Scientist: The target is a Mycobacterium RNA polymerase sigma factor 70 region 4 type 2 domain-containing protein.

Target sequence: MKAQGIEALGALFDRAAVSEALDRLEQSHREVFVRAYCLRWTTRRIAADLNITEPVVKCRLHHALHALRRDLDYLLPHRR

Starting nanobody, numbered sequentially: QVQLQESGGGLVQAGGSLRLSCAASGITISNAVSAWYRQTPGKQRERIAIIYRSGNTFYVDSVKGRFTISRDDAKNTMYLQMNSLIPEDTAVYYCNLAVFGTTTIRQFWGRGTQVTVSS

Co-folded model of the target and the binder:
Amino acid sequence: MKAQGIEALGALFDRAAVSEALDRLEQSHREVFVRAYCLRWTTRRIAADLNITEPVVKCRLHHALHALRRDLDYLLPHRR
Amino acid sequence: QVQLQESGGGLVQAGGSLRLSCAASGITISNAVSAWYRQTPGKQRERIAIIYRSGNTFYVDSVKGRFTISRDDAKNTMYLQMNSLIPEDTAVYYCNLAVFGTTTIRQFWGRGTQVTVSS
């Protein structure tokens, strides 16, 4: 999922559902996700800011995206 | 062991009101996303109202403005207030709780309660 797609997702879907999905992420996954897709930081910058390695950032982003896709498939209005 | 028990269904004249209740045991309702579904014979079960943990709600167009979903965390009970009922609202109504895990979403369903709206 592209970083631009998250902003478009929020614009196309109910903000309550998106907010619920983000709130349900583990903090460690949410913090990398927000920095990557809302703040548009590189994985290198995120790694430095959170004092973790880039591979850990990438792994957390991967899990965050999978969790959000699963949760949004349920939470979004029943049009799919 | 999770159990959901619906009550408040029945026969009502068009224009009338009903309040459905869904009492939960074995699960704390504030930890779940709560929803009401309905199903008429020959059609798929339709989610008509959802209440998120935040308290924010969403309704399908056919019930918006007439139905209100709510919950009472102290009583561990979810409600559906149905006003201005029309015969098209006749259906079996089901409560639903969804608990989000790390890899799966666990859903729990009530047995359903019949609502019949006569003209």
């Amino acid at each position: 999922m592209k970083a631009q797609g998250i902003e478009a997702l929020g614009a196309l879907f109910d903000r309550a559902a998106v907010s619920e999905a983000l709130d349900r992420l583990e903090q460690s996954h949410r913090e990398v996700f927000v920095r990557a897709y809302c703040l548009r930081w590189t994985t290198r910058r995120i790694a430095a800011d959170l004092n973790i390695t880039e591979p850990v950032v990438k792994c957390r982003l991967h899990h965050a995206l999978h969790a959000l896709r699963r949760d949004l498939d349920y939470l979004l209005p029943h049009r799919r | 062991q999770v159990q959901l028990q619906e009550s408040g269904g029945g026969l009502v004249q068009a224009g009338g009101s009903l309040r459905l209740s869904c009492a939960a045991s074995g699960i704390t309702i504030s930890n779940a996303v709560s929803a009401w579904y309905r199903q008429t014979p020959g059609k798929q079960r339709e989610r008509i109202a959802i209440i998120y943990r935040s308290g924010n709600t969403f309704y399908v167009d056919s019930v918006k403005g007439r139905f209100t979903i709510s919950r009472d965390d102290a009583k561990n009970t979810m409600y559906l207030q149905m006003n201005s009922l029309i015969p098209e609202d006749t259906a079996v109504y089901y409560c639903n709780l969804a608990v989000f895990g790390t890899t799966t979403i666990r859903q729990f369903w009530g047995r359903g309660t019949q609502v019949t709206v006569s003209s």

All structures and outcomes here are computed predictions, not experimental measurements.

How is binding affected by mutating the binder's threonine 103 to serine, in CDR3?

Colleague: It isn't, really, in the prediction, so the starting design stays. Neither version has a reliable pose to interpret.

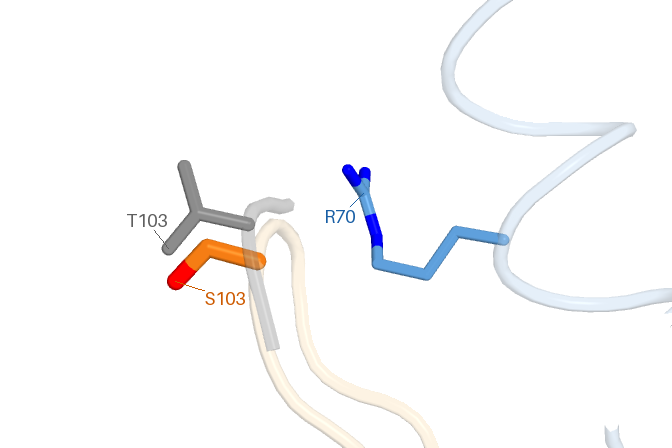
Threonine 103 to serine near target Arg70, with the old side chain gray, the new one orange and target residues blue. These views use one predicted model apiece and draw its polar contacts as dashes; the text follows the consensus of the predictions, so the two can differ.

Scientist: Does tyrosine 52 to tryptophan, in CDR2, hurt or help?

Colleague: It is predicted to hurt and is dropped. The ring is larger, but without a dependable pose the cause is unclear.

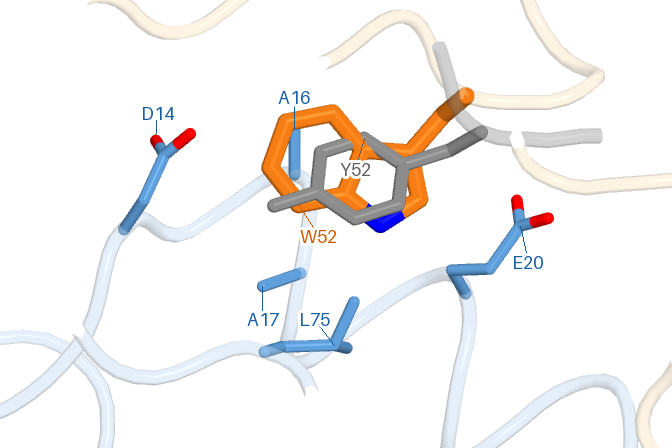
Tyrosine 52 to tryptophan, with target Ala16, Ala17 and Glu20.

Scientist: Should phenylalanine 100 to proline, in CDR3, bind worse than the start?

Colleague: Yes, worse by prediction. Proline removes an aromatic ring and restricts the backbone, but the binder's placement is too uncertain to say which matters.

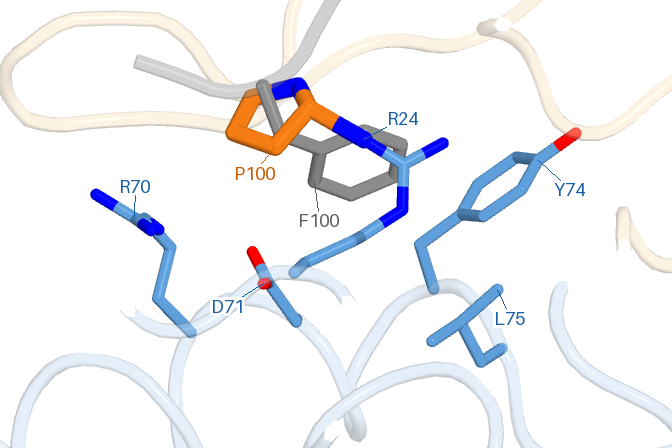
Phenylalanine 100 to proline, with target Arg24, Arg70 and Asp71.

Scientist: Does combining tyrosine 52 to tryptophan, phenylalanine 100 to tyrosine and threonine 102 to glycine lose or gain affinity?

Colleague: It loses predicted affinity against the start. Two loops change together, and no trustworthy contacts explain the loss.

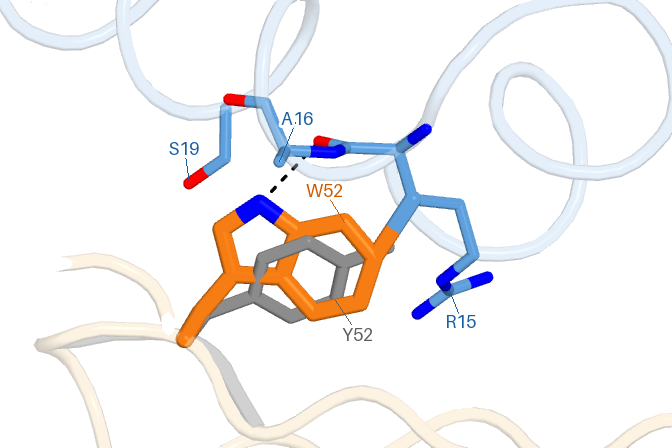
Tyrosine 52 to tryptophan, with the old binder laid onto the new pose beside target Arg15, Ala16 and Ser19.

Scientist: Where does a mutant with phenylalanine 100 to proline, threonine 103 to serine and isoleucine 105 to proline land?

Colleague: Below the start in predicted binding. The prolines may constrain CDR3 unfavorably, though there is still no settled pose.

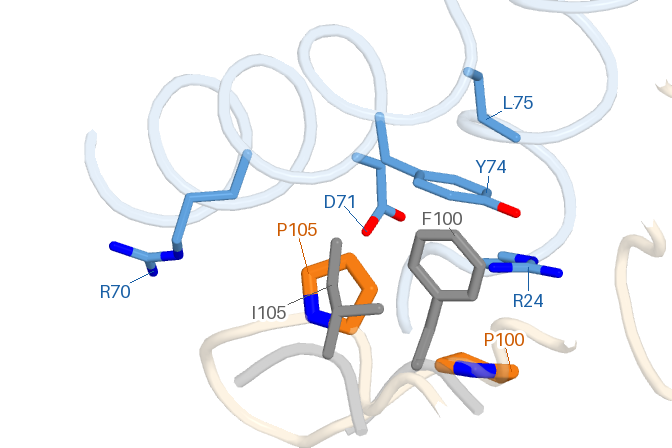
Phenylalanine 100 and isoleucine 105 to proline, with target Arg70, Asp71 and Tyr74.

Scientist: How is binding affected by valine 33 to tyrosine, phenylalanine 100 to proline and threonine 104 to leucine?

Colleague: Positively, in the prediction, making this the best design so far. A defined pose emerges. In CDR1, Tyr33 rests against target Glu20, Arg24, Asp71, Tyr74 and Leu75 and hydrogen-bonds to Asp71. In CDR3, Pro100 meets target Asp71, while Leu104 only grazes Arg70.

Tyrosine offers reach and a hydroxyl that valine lacks, and Pro100 alone was unfavorable. That makes Tyr33 a plausible contributor, but its effect isn't isolated. All three mutations carry forward.

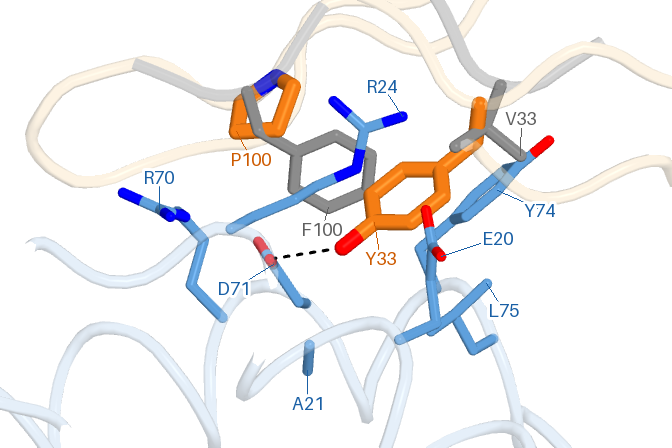
Valine 33 to tyrosine and phenylalanine 100 to proline, with target Glu20, Arg24, Asp71 and Tyr74.

Scientist: On that design, does tyrosine 52 to leucine hurt or help?

Colleague: It helps predicted binding and is kept. Tyr52 lay against target Ala16, Ala17 and Glu20, whereas Leu52 trades Ala17 for Phe13. Binder Ile50 also gains contact with target Phe13, Phe58 with Leu12, and Pro100 with Arg24. Target Arg24 loses its hydrogen bonds to the backbone of binder Asn31 and Ala32, and its contact with Tyr33.

The smaller leucine may let CDR2 settle onto this hydrophobic patch, which also fits tryptophan's earlier result.

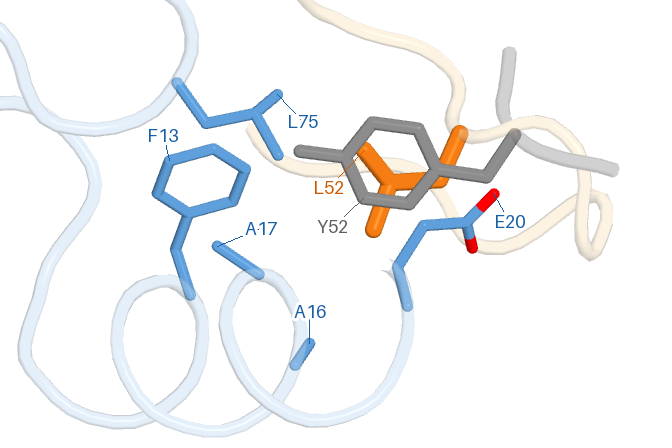
Tyrosine 52 to leucine, with target Phe13, Ala16, Ala17 and Glu20.

Scientist: Should asparagine 96 to tryptophan bind worse than the best design so far?

Colleague: Yes, it is expected to be far worse. Asn96, at the base of CDR3, hydrogen-bonds to target Tyr74, and the mutant has no reliable pose. Tryptophan may be too bulky to take over that small polar role.

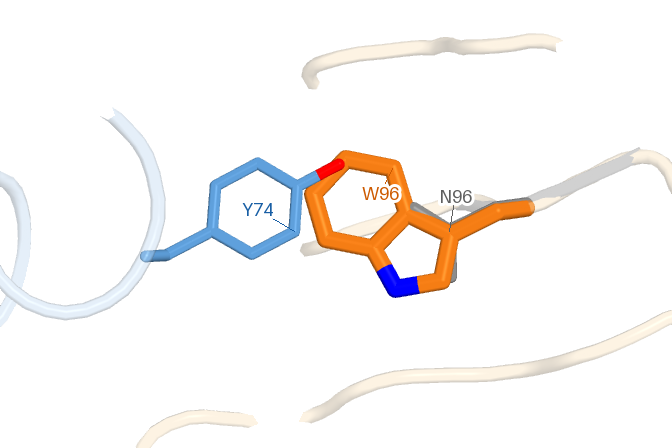
Asparagine 96 to tryptophan, laid onto the earlier design's pose beside target Tyr74.

Scientist: Does threonine 103 to serine lose or gain affinity in this newer background?

Colleague: Neither, by prediction, so threonine stays. Thr103 leans on target His66, while serine only brushes His66 and Arg70. Binder Thr102 loses its backbone hydrogen bond to target Arg70, but binder Tyr33 and Pro100 gain contact with Arg24 and Arg70 respectively. These shifts may cancel out.

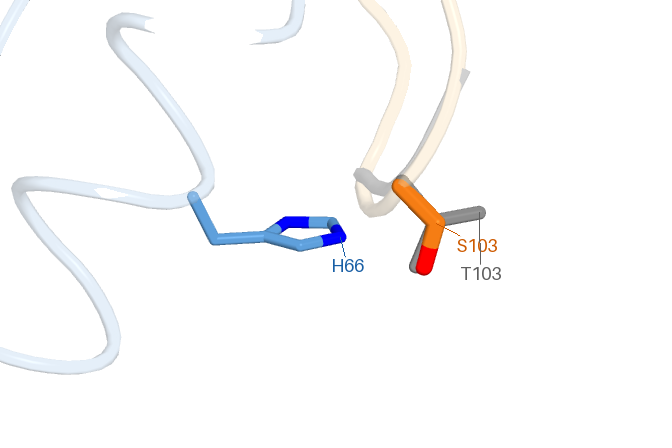
Threonine 103 to serine, with target His66.

Scientist: Where do isoleucine 50 to leucine, tyrosine 59 to phenylalanine and glycine 101 to alanine land together?

Colleague: Below the best design so far, as modelled. Position 50 still meets target Phe13, and 101 keeps its backbone hydrogen bond to target Arg70. Position 59 loses a faint touch on target Leu9, and binder Thr103 comes off His66. These small changes single out no one mutation.

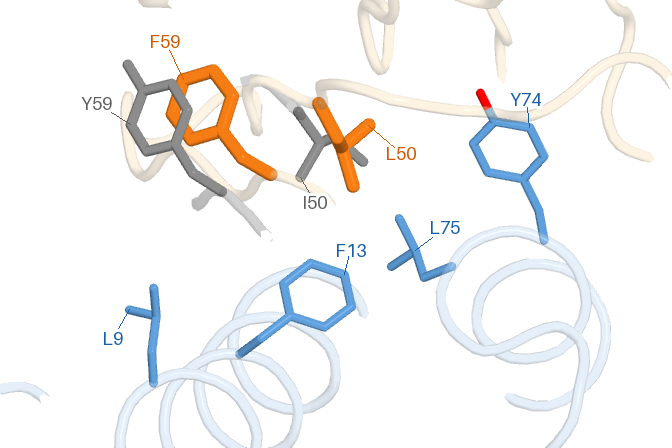
Isoleucine 50 to leucine and tyrosine 59 to phenylalanine, with target Leu9 and Phe13.

Scientist: How is binding affected by tyrosine 33 to phenylalanine, proline 100 to threonine and threonine 102 to alanine?

Colleague: Negatively, in the prediction, so none is kept. Phe33 preserves the ring's packing but lacks the hydroxyl that bonds to target Asp71. Thr100 hydrogen-bonds to target Arg24 and Asp71 and contacts Arg70, where proline rested on Arg24. Ala102 keeps the backbone bond to Arg70, while binder Thr103 leaves His66. The new bonds may not repay losing the hydroxyl or proline's rigidity.

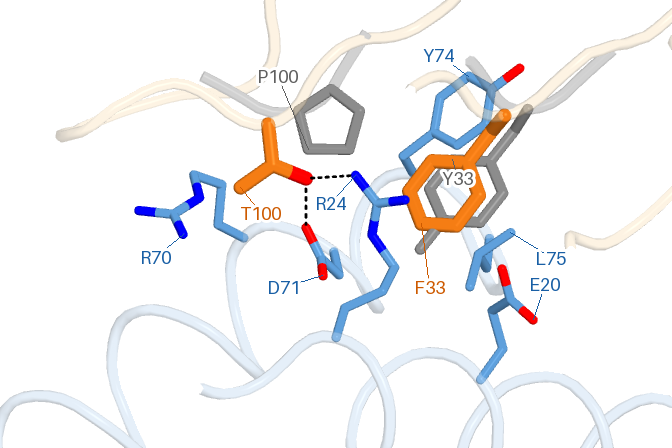
Tyrosine 33 to phenylalanine and proline 100 to threonine, with target Arg24, Arg70 and Asp71.

Scientist: Say whether phenylalanine 58 to leucine, alanine 98 to glycine and isoleucine 105 to proline together hurt or help.

Colleague: They hurt predicted binding badly, and the pose becomes uncertain. Phe58 covered target Leu12, Phe13 and Ala16, Ala98 met Tyr74, and Ile105 lay along Arg70, Asp71 and Tyr74. Disturbing the packing on both helical stretches at once may be too much, though the blame can't be divided.

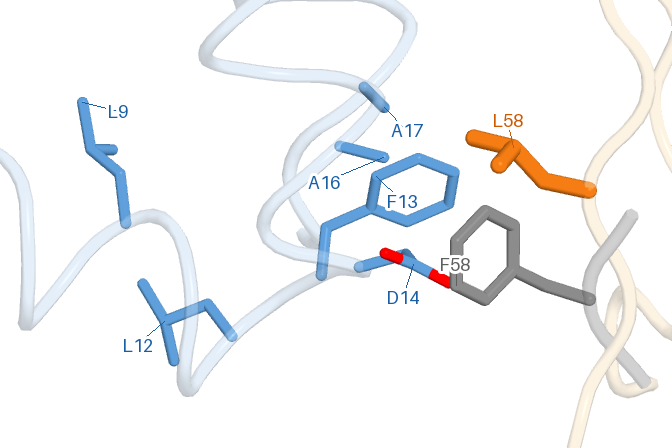
Phenylalanine 58 to leucine, with target Leu12, Phe13 and Ala16.

Scientist: Should asparagine 96 to valine bind worse than the best design so far?

Colleague: Yes, far worse by prediction, again without a dependable pose. Valine is near asparagine's size, so bulk alone can't explain both mutants here. Losing asparagine's hydrogen bond to target Tyr74 is the likelier shared cause.

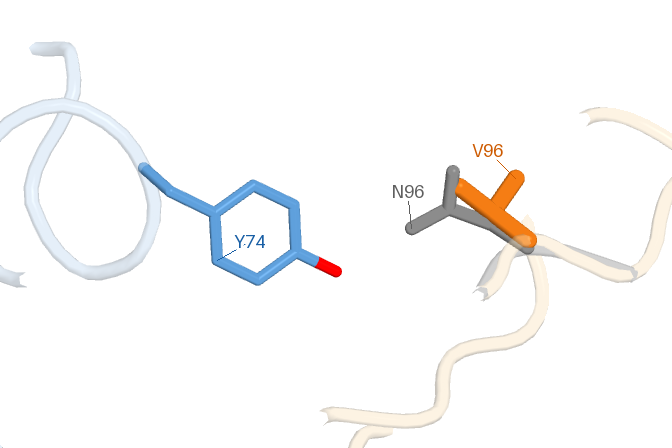
Asparagine 96 to valine, laid onto the earlier design's pose beside target Tyr74.

Scientist: Does arginine 53 to isoleucine, in CDR2, lose or gain affinity?

Colleague: It gains predicted affinity and carries forward. Arg53 pressed against target Arg24, bringing positive charges together. Ile53 keeps that packing and the backbone hydrogen bond to target Glu20, so relief from repulsion probably explains the gain.

Elsewhere, binder Val60 gains contact with target Leu9, and Pro100 with Arg70. Binder Phe58 leaves Leu12, Thr103 leaves His66, and Thr102 loses its backbone bond to Arg70.

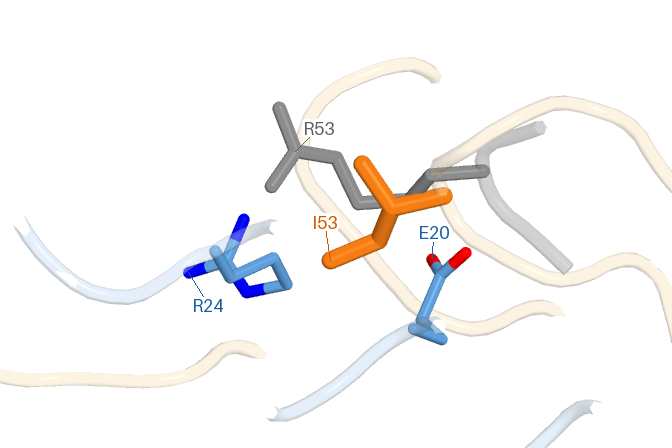
Arginine 53 to isoleucine, with target Glu20 and Arg24.

Scientist: Where does tyrosine 33 to tryptophan land against that design?

Colleague: Far below it in predicted binding. Trp33 touches the same target residues but hydrogen-bonds to Glu20 instead of Asp71. In the binder's framework, Gln44 loses target Ile6, and Glu46 loses both its bond to Glu7's backbone and its like-charge contact there. The larger ring may shift the binder. Both replacements for Tyr33 lack its Asp71 bond, suggesting that this bond matters.

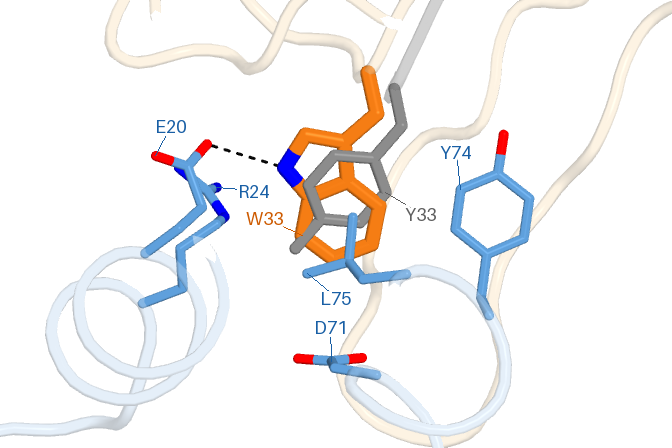
Tyrosine 33 to tryptophan, with target Glu20, Asp71, Tyr74 and Leu75.

Scientist: How is binding affected by proline 100 to glutamate?

Colleague: Negatively, as modelled, so proline stays. Pro100 rests against target Arg24 and Arg70. Glutamate forms salt bridges with both, while binder Glu46 loses its bond to target Glu7's backbone. The local contacts don't explain the drop; perhaps a looser loop and the cost of stripping water from the charges outweigh the bridges.

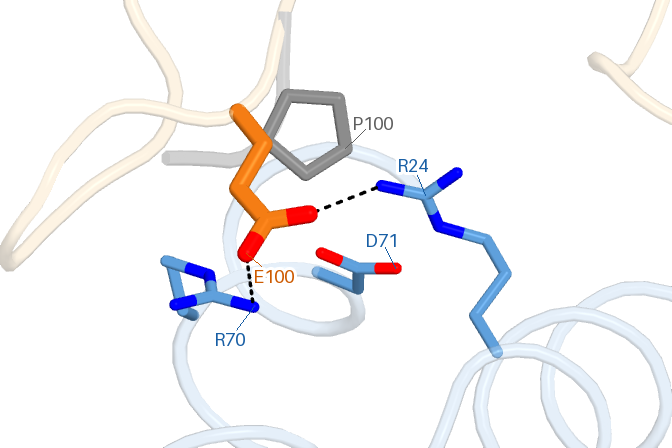
Proline 100 to glutamate, with target Arg24, Arg70 and Asp71.

Scientist: Which design is best overall?

Colleague: The one combining valine 33 to tyrosine, tyrosine 52 to leucine, arginine 53 to isoleucine, phenylalanine 100 to proline and threonine 104 to leucine. It is predicted to bind far better than the start, with a confidently modelled interface.

Final sequence: QVQLQESGGGLVQAGGSLRLSCAASGITISNAYSAWYRQTPGKQRERIAIILISGNTFYVDSVKGRFTISRDDAKNTMYLQMNSLIPEDTAVYYCNLAVPGTTLIRQFWGRGTQVTVSS

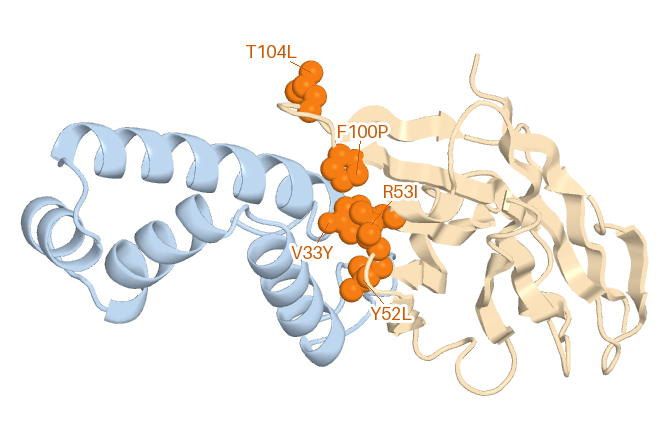
The final complex, with the target pale blue, the binder pale orange and side chains that differ from the start as orange spheres.

Scientist: What does this target want from a binder?

Colleague: The predictions favor tyrosine at binder position 33, bonding to target Asp71, and asparagine at 96, bonding to target Tyr74. They favor hydrophobic Ile50, Leu52 and Phe58 around target Phe13, and an uncharged side chain at 53 beside target Arg24. Binder Ala98, Pro100 and Ile105 pack along the helix bearing target Arg70 and Tyr74, while framework residues meet target Ile6, Glu7 and Leu9.

They disfavor tryptophan at 33 or 52, replacing Asn96, positive charge at 53, and disrupting 58, 98 and 105 together. At 100, they prefer proline to glutamate in this background, despite glutamate's salt bridges.